# Substitutions in a nanobody against a DUF1902 domain-containing protein

The target is a DUF1902 domain-containing protein from Actinomycetaceae.

Target sequence (possibly a single domain): MMTVEVARDRGWWIAHLTYAGQTYHTQGHTLRELREMIDDLFSFVCEDEGKPGSATATFRLRLVPLRRW

Starting nanobody, numbered sequentially along the chain: QVQLQESGGGLVQPGGSLRLSCAASGFTFSRYGLSWVRQAPGEGREWVSDIYSRGNRTFYADSVKGRFTIARDNVKNTLYLLMDSLKSDDTAVYYCARHSPGSYTPNIELYEHWGQGTQVTVSS

The two are predicted to dock like this:
């Protein structure tokens, strides 16, 4: 279970994911779309890292204020 | 070196259509999300649209939704913007931009690589 920080910005849900010391960003129009985008992003990151087990990770979304980004 | 080169701009009447292209080189195109951003005369830059590196997700600013279509061809290393139902408010220089590796965001302040821009003018 990994925690992903999310915020609302100008009509978007935005997220950042920190993994292996790097921060990645993604977006979606709804929280459901954002979850799909986070899953796709993490699968892409795991291909680069060569860790196939990590592609099944689950995520907990934590809403943060936009100014905390 | 990373290069992005836009083309396809021009003068068009209101209600008209244009297709913009962005030819990319100097990086592995299929690994990056890409965006269109525009700047009207005397205005700041306005994010227009994003496309995911695999092409399976697209996002649009409310001002262009339903009229513009973003697409990419990862074989030809080319990004497209299909613009329909053009209005005078769409007059701007249109830039393509590359996201940071593995990232997809409408926050244009995070974009480090930009093309030169192509002028779109919508006038009667």
């Amino acid at each position: 279970m990994m925690t992903v920080e999310v915020a609302r910005d100008r009509g978007w849900w935005i997220a950042h994911l920190t993994y292996a010391g790097q921060t990645y960003h993604t977006q979606g129009h709804t929280l459901r779309e954002l979850r799909e985008m986070i899953d796709d992003l993490f699968s892409f990151v795991c291909e680069d890292e060569g860790k196939p087990g990590s592609a099944t990770a689950t995520f907990r979304l934590r809403l943060v204020p936009l100014r905390r980004w | 070196q990373v290069q992005l080169q836009e083309s396809g701009g021009g003068l068009v009447q209101p209600g008209g259509s244009l297709r913009l292209s962005c030819a990319a080189s100097g990086f592995t195109f299929s690994r990056y999300g890409l965006s269109w951003v525009r700047q009207a005369p005397g205005e700041g830059r306005e994010w227009v649209s994003d496309i995911y590196s695999r092409g399976n997700r697209t996002f649009y600013a409310d001002s262009v939704k339903g009229r513009f279509t973003i697409a990419r061809d990862n074989v030809k290393n080319t990004l497209y913007l299909l613009m329909d139902s053009l209005k005078s408010d769409d007059t701007a220089v249109y830039y393509c931009a590359r996201h940071s590796p593995g990232s997809y965001t409408p926050n244009i302040e995070l974009y480090e690589h930009w093309g030169q821009g192509t002028q779109v003018t919508v006038s009667s």

All structures and binding effects described here are computed rather than measured.

Design 1. Variant S53P, in CDR2, has about the same predicted affinity as its parent, the starting nanobody. Neither can be placed reliably on the target, so there are no contacts to compare. The starting sequence remains the parent.

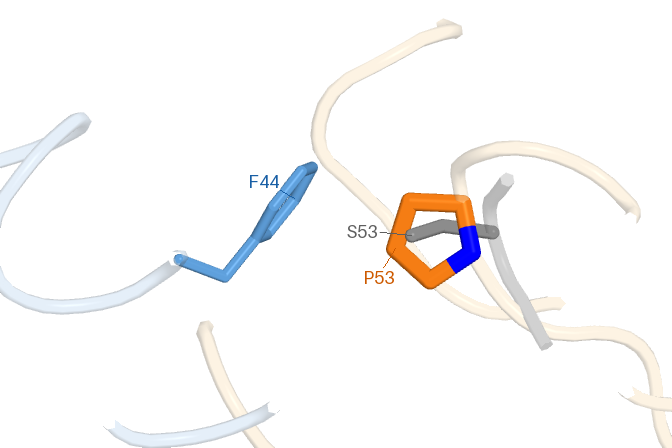
S53P near target F44, with the old side chain in gray, the new one in orange and the target in blue. Dashes in these pictures mark polar contacts in a single prediction; a bond that most other predictions lack is treated as absent in the text.

Design 2. If Y52N+Y104A is tested, it is predicted to come out far ahead of the parent. The nanobody now adopts a defined pose, in which A104 in CDR3 makes a backbone hydrogen bond to target Q27, while N52 in CDR2 has no persistent contact. Removing aromatic bulk may let the loops approach the target, although neither substitution can be credited alone. Both are carried forward.

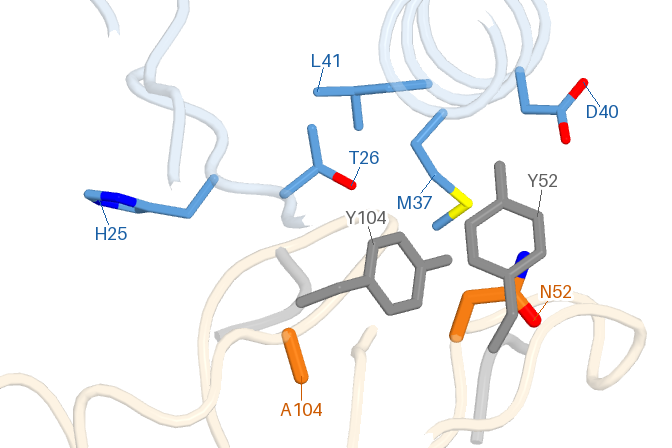
Y52N+Y104A with target H25, T26, M37, D40 and L41.

Design 3. The F59V variant, modelled in complex with the target, is seemingly a much weaker binder than the new parent. F59 in CDR2 lies against target W12, Q27, H29, E33 and M37. With valine the pose becomes uncertain, probably because a short, branched side chain cannot cover the surface spanned by the ring.

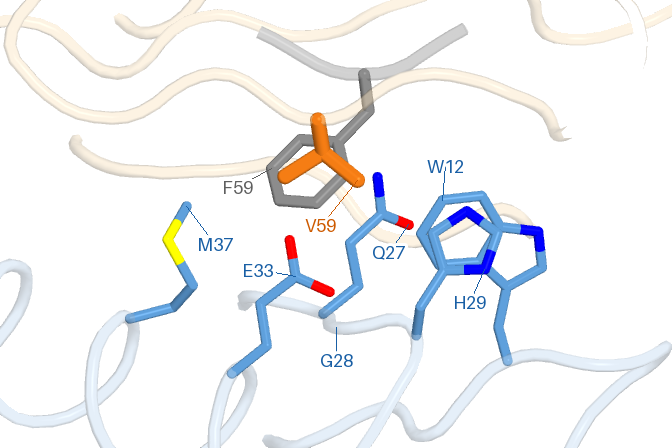
F59V with target W12, Q27, H29, E33 and M37.

Design 4. Swap in R54E and the nanobody ends up a far weaker predicted binder. R54 in CDR2 forms salt bridges with target E47 and D48, hydrogen-bonds to target S43 and rests on target F44. Glutamate keeps none of these contacts, and its negative charge is presumably repelled by this acidic stretch of helix.

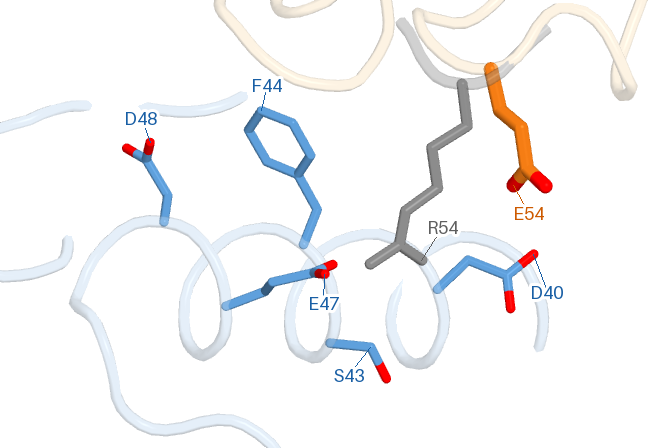
R54E with target S43, F44, E47 and D48.

Design 5. Variant S53N shows a large loss of predicted affinity. Serine and asparagine both just graze target F44, so the local contacts do not explain the result. Farther away, CDR3 residues P101, A104 and T105 lose their respective contacts with target Q22, Q27 and T26, suggesting a shift in how the nanobody sits.

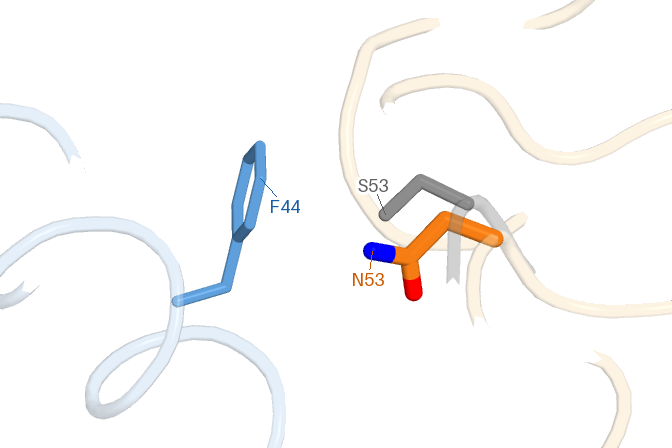
S53N beside target F44.

Design 6. If H99G+I108L is tested, it is expected to come out ahead of the parent. Glycine gives up the contact of H99 with target H25, and neither residue at binder position 108 engages the target consistently. Elsewhere in CDR3, S100 gains packing against target Y24 and L110 against target W69, while some contacts with target T26 and Q27 disappear. The loop may settle into a better fit, but the two contributions cannot be separated. This design becomes the parent.

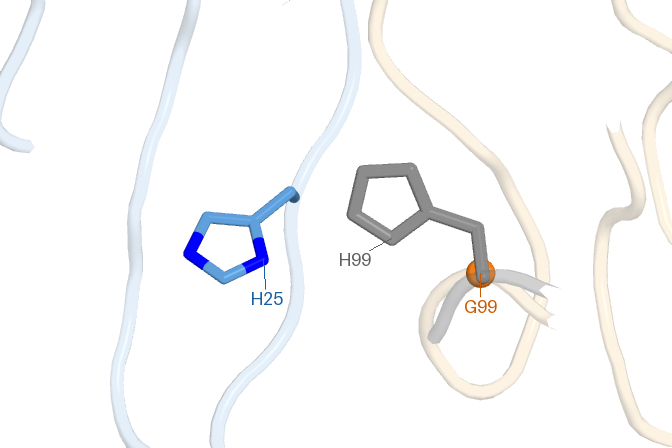
H99G beside target H25.

Design 7. Modelled on the target, the P101Y variant appears to bind much more weakly than the parent. P101 in CDR3 sits against target Q22, Y24 and F44. Tyrosine keeps the last two and hydrogen-bonds to target D48, but leaves target Q22, and binder S100 comes away from target Y24. Proline's compact, rigid ring may matter more than an added hydrogen bond.

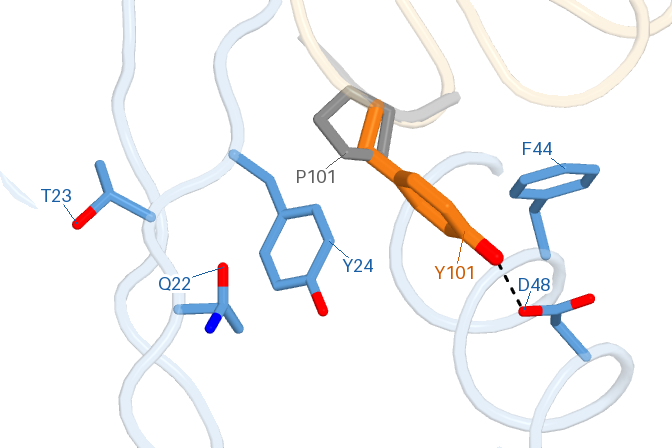
P101Y with target Q22, Y24, F44 and D48.

Design 8. Swap in A104Y+P106E and predicted binding ends up far weaker, with no reliable pose. In the parent's CDR3, A104 skims target H25, T26 and Q27, and P106 nestles against target W12, I14 and Q27. The restored tyrosine could crowd the target strand, and glutamate would put a charge on a largely nonpolar patch. Either could be responsible.

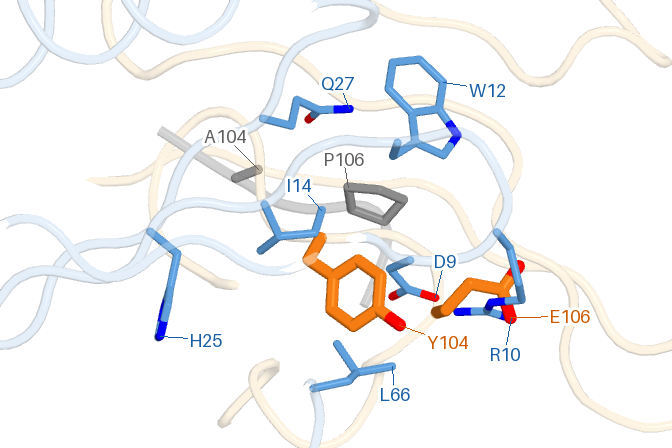
A104Y+P106E laid onto the parent's pose, with target W12, I14, H25 and Q27.

Design 9. Variant S53P+L108P gives a large predicted loss of affinity. P53 makes fuller contact with target F44, and P108 brushes target R10. Meanwhile, binder S103 takes over from S100 in contacting target Y24 and the backbone of target H25, and binder P101 leaves target Y24. This suggests that one or both prolines displace CDR3 along the target strand.

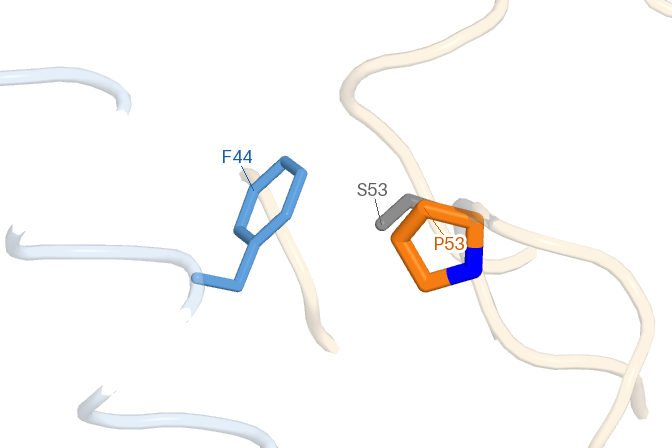
S53P beside target F44.

Design 10. If R57T+S103K is tested, it is predicted to fall far behind the parent. R57 in CDR2 had lain against target M37 and formed a salt bridge with target D40, while S103 in CDR3 had hydrogen-bonded to target T26. The variant has no dependable pose. Threonine cannot supply the salt bridge and lysine may be too long for the serine's site, but neither effect is isolated.

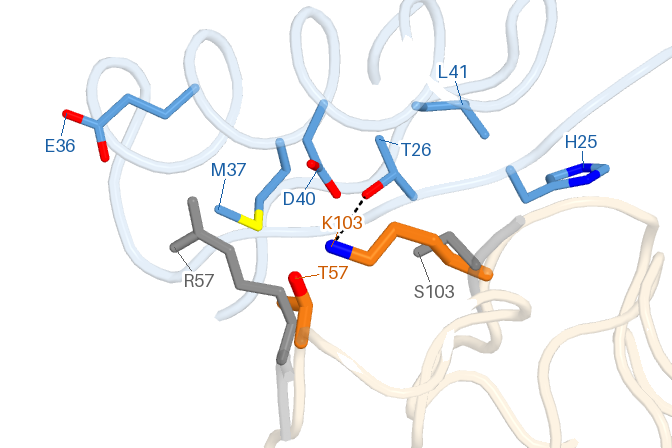
R57T+S103K with target T26, M37, D40 and L41.

Design 11. The S103D variant, modelled in the complex, is seemingly a weaker binder. Aspartate keeps both the hydrogen bond and the packing with target T26. The binder also regains two hydrogen bonds to target Q27, although its S100 loses contact with target Y24. The cost may lie in partly burying a charge where a neutral hydroxyl suffices.

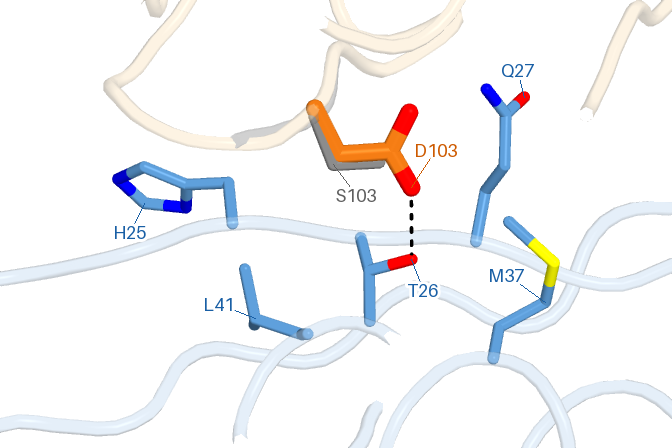
S103D with target H25, T26, Q27, M37 and L41.

Design 12. Swap in S103T+A104F and the nanobody is expected to end up a much weaker binder. Two small residues facing the target strand around T26 are enlarged together, and the complex can no longer be modelled with confidence. Crowding is a plausible cause, though it cannot be assigned to one position.

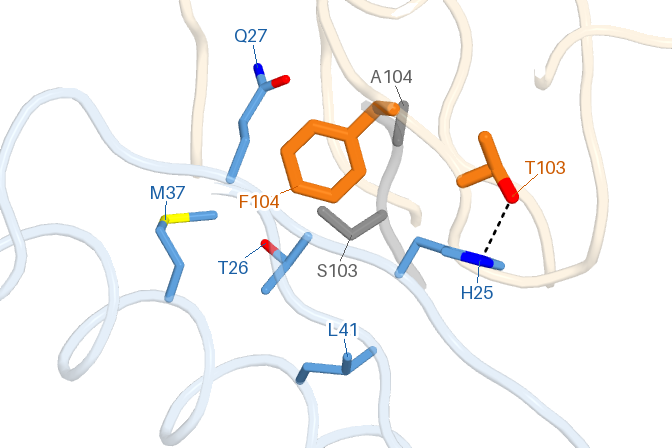
S103T+A104F with target H25, T26, Q27, M37 and L41.

Design 13. Variant A104V brings a large drop in predicted affinity. Valine makes more contact than alanine, packing against target Q27 and forming a backbone-to-backbone hydrogen bond with target H25. However, binder S100 loses its own bond to that backbone, and both it and binder P101 separate from target Y24. Even modest extra bulk here seems to disturb the rest of CDR3.

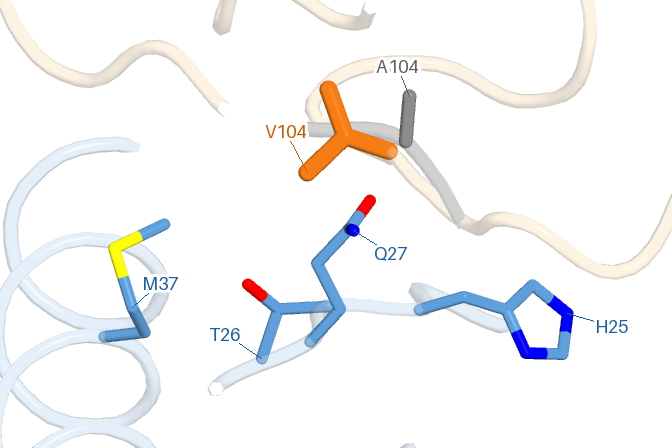
A104V with target H25, T26, Q27 and M37.

Design 14. If G102K is tested, it is expected to trail the parent. G102 in CDR3 only grazes target L41 and F44, whereas lysine extends across target Y24, L41, F44 and V45 to a salt bridge with target D48. Binder F59 and S103 lose packing with target E33 and T26, respectively. The new contacts apparently do not offset these losses or the loss of glycine's backbone freedom.

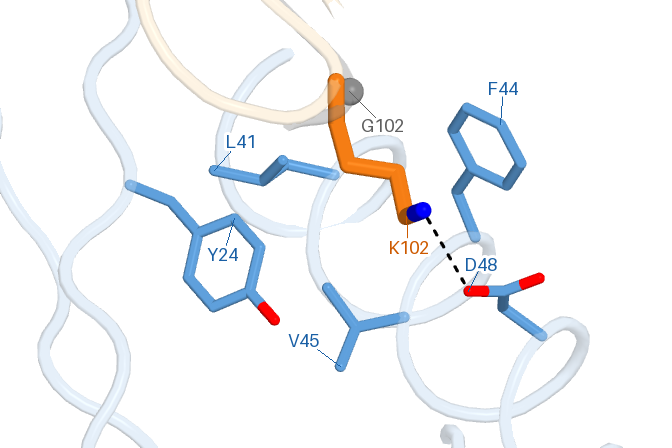
G102K with target Y24, L41, F44, V45 and D48.

Design 15. The R31V variant, modelled in complex with the target, is seemingly a stronger binder. This CDR1 position trades a salt bridge with target D48 for packing against target F44, and binder S53 also closes onto that ring. Covering an aromatic surface may be worth more than the ion pair, especially as binder R54 still pairs with target D48. R31V is carried forward.

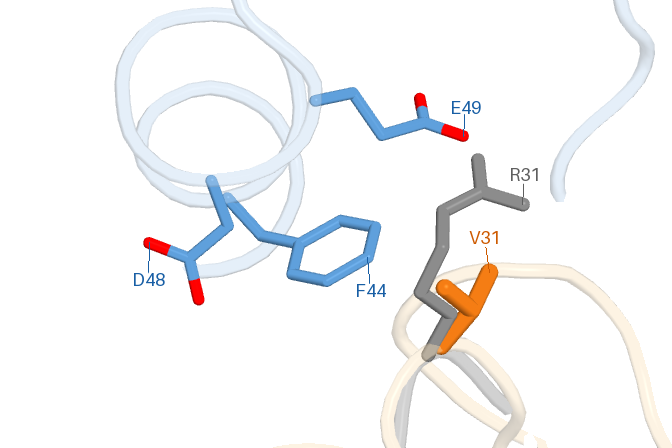
R31V with target F44, D48 and E49.

Design 16. Swap in R54K+L110Q and predicted binding ends up weaker than the new parent's. Lysine retains the salt bridge with target D48 but drops arginine's contacts with target S43, F44 and E47. In CDR3, Q110 adds a hydrogen bond to target H25 but loses leucine's packing against target W69. Both positions reach less of the target, and either may account for the decline.

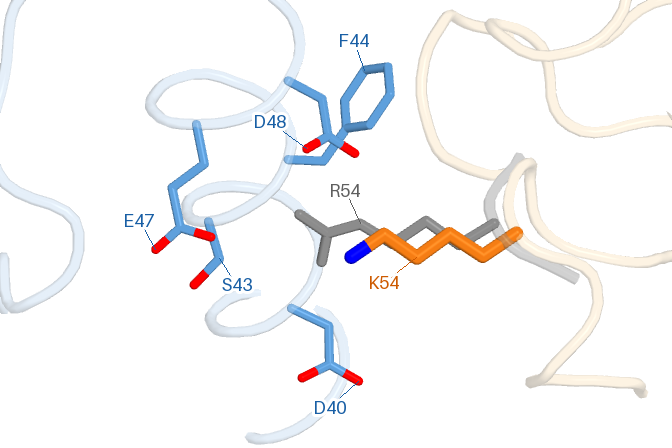
R54K with target S43, F44, E47 and D48.

Design 17. Variant A104F+P106R shows a large predicted loss of affinity and cannot be placed reliably. As in design 8, an aromatic ring replaces the alanine beside the target strand, and a charged residue replaces the proline against target W12 and I14. The result is similar with either charge, which points to excess bulk, loss of the proline, or both.

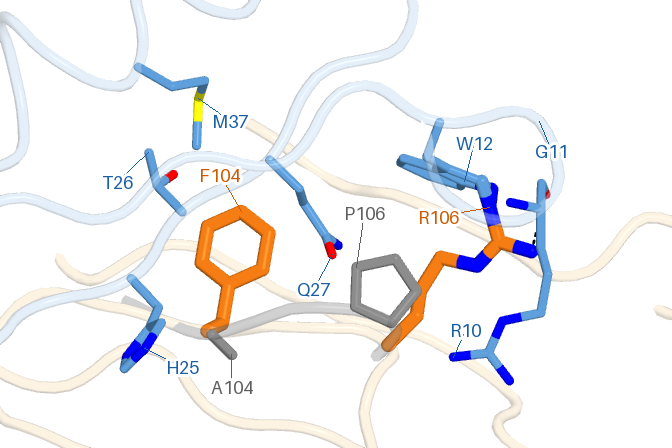
A104F+P106R with target R10, W12, H25, T26 and Q27.

Design 18. If S53L+R54Y is tested, it is predicted to finish far behind the parent. Both original CDR2 residues lie against target F44, and the variant has no well-defined pose. Tyrosine cannot reproduce arginine's salt bridges with target E47 and D48, and leucine may be too large for the serine's place.

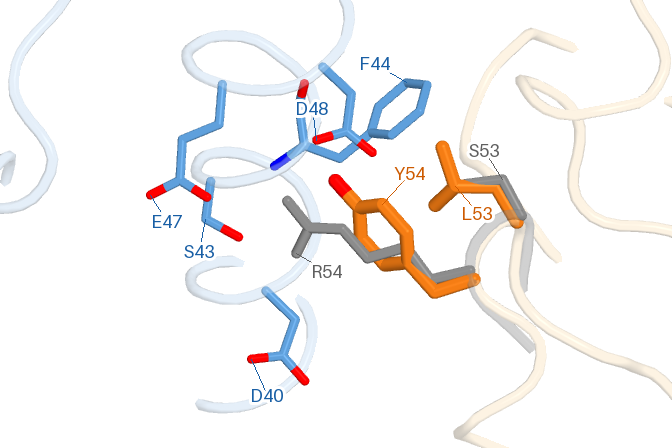
S53L+R54Y laid onto the parent's pose, with target S43, F44, E47 and D48.

Design 19. Modelled with the target, the F59Y+G102A variant appears to be a much weaker binder, and its placement is uncertain. It adds only a hydroxyl to the CDR2 ring lying against target W12 and M37, and a methyl to the CDR3 glycine near target L41 and F44. At least one of these sites seems to tolerate very little change.

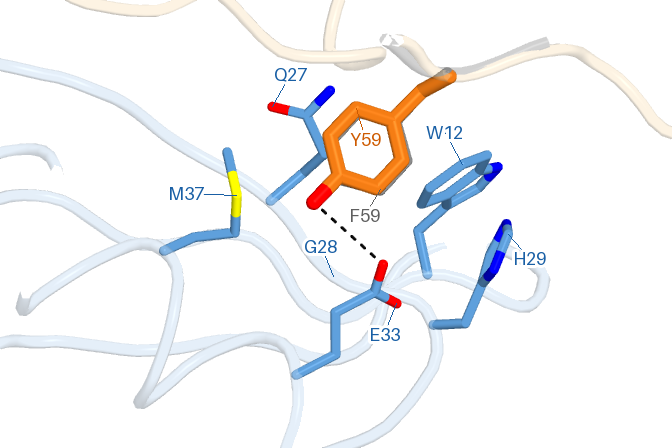
F59Y with target W12, Q27, H29, E33 and M37.

The best design overall is design 15, which carries R31V+Y52N+H99G+Y104A+I108L. Its interface is modelled with confidence, and it is predicted to bind far better than the starting nanobody.

Final sequence: QVQLQESGGGLVQPGGSLRLSCAASGFTFSVYGLSWVRQAPGEGREWVSDINSRGNRTFYADSVKGRFTIARDNVKNTLYLLMDSLKSDDTAVYYCARGSPGSATPNLELYEHWGQGTQVTVSS

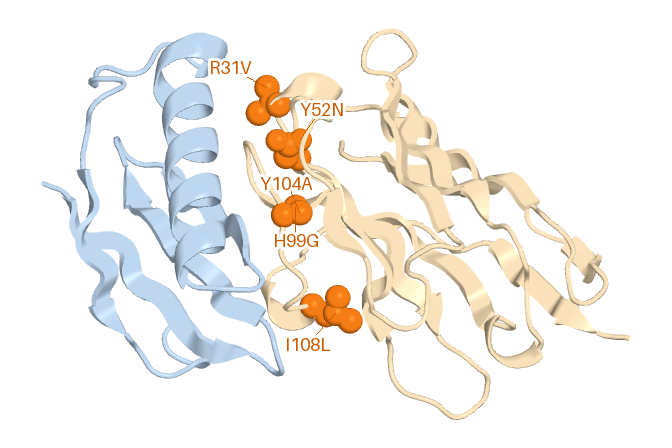
The final complex, with the target in pale blue, the binder in pale orange and side chains that differ from the start as orange spheres.

Along the target helix, the predictions favor a combination of positive charge and nonpolar cover. Binder R54 pairs with target E47 and D48, binder R57 pairs with target D40, and binder V31 and S53 cover target F44. Around target W12, they favor ring-shaped side chains from the binder: F59 has the clearest support, and P106 and framework W47 pack alongside it.

Along the target strand from Q22 to Q27, the predictions favor a compact CDR3, with S100 bonded to the backbone of target H25, proline at 101, glycine at 102, neutral serine at 103 and alanine at 104. Binder T105 and L110 add packing around target H25. The predictions disfavor negative charge at binder positions 54 and 103, loss of the ring at 59, and larger side chains at 53 or 101 to 104, even when these make new contacts of their own.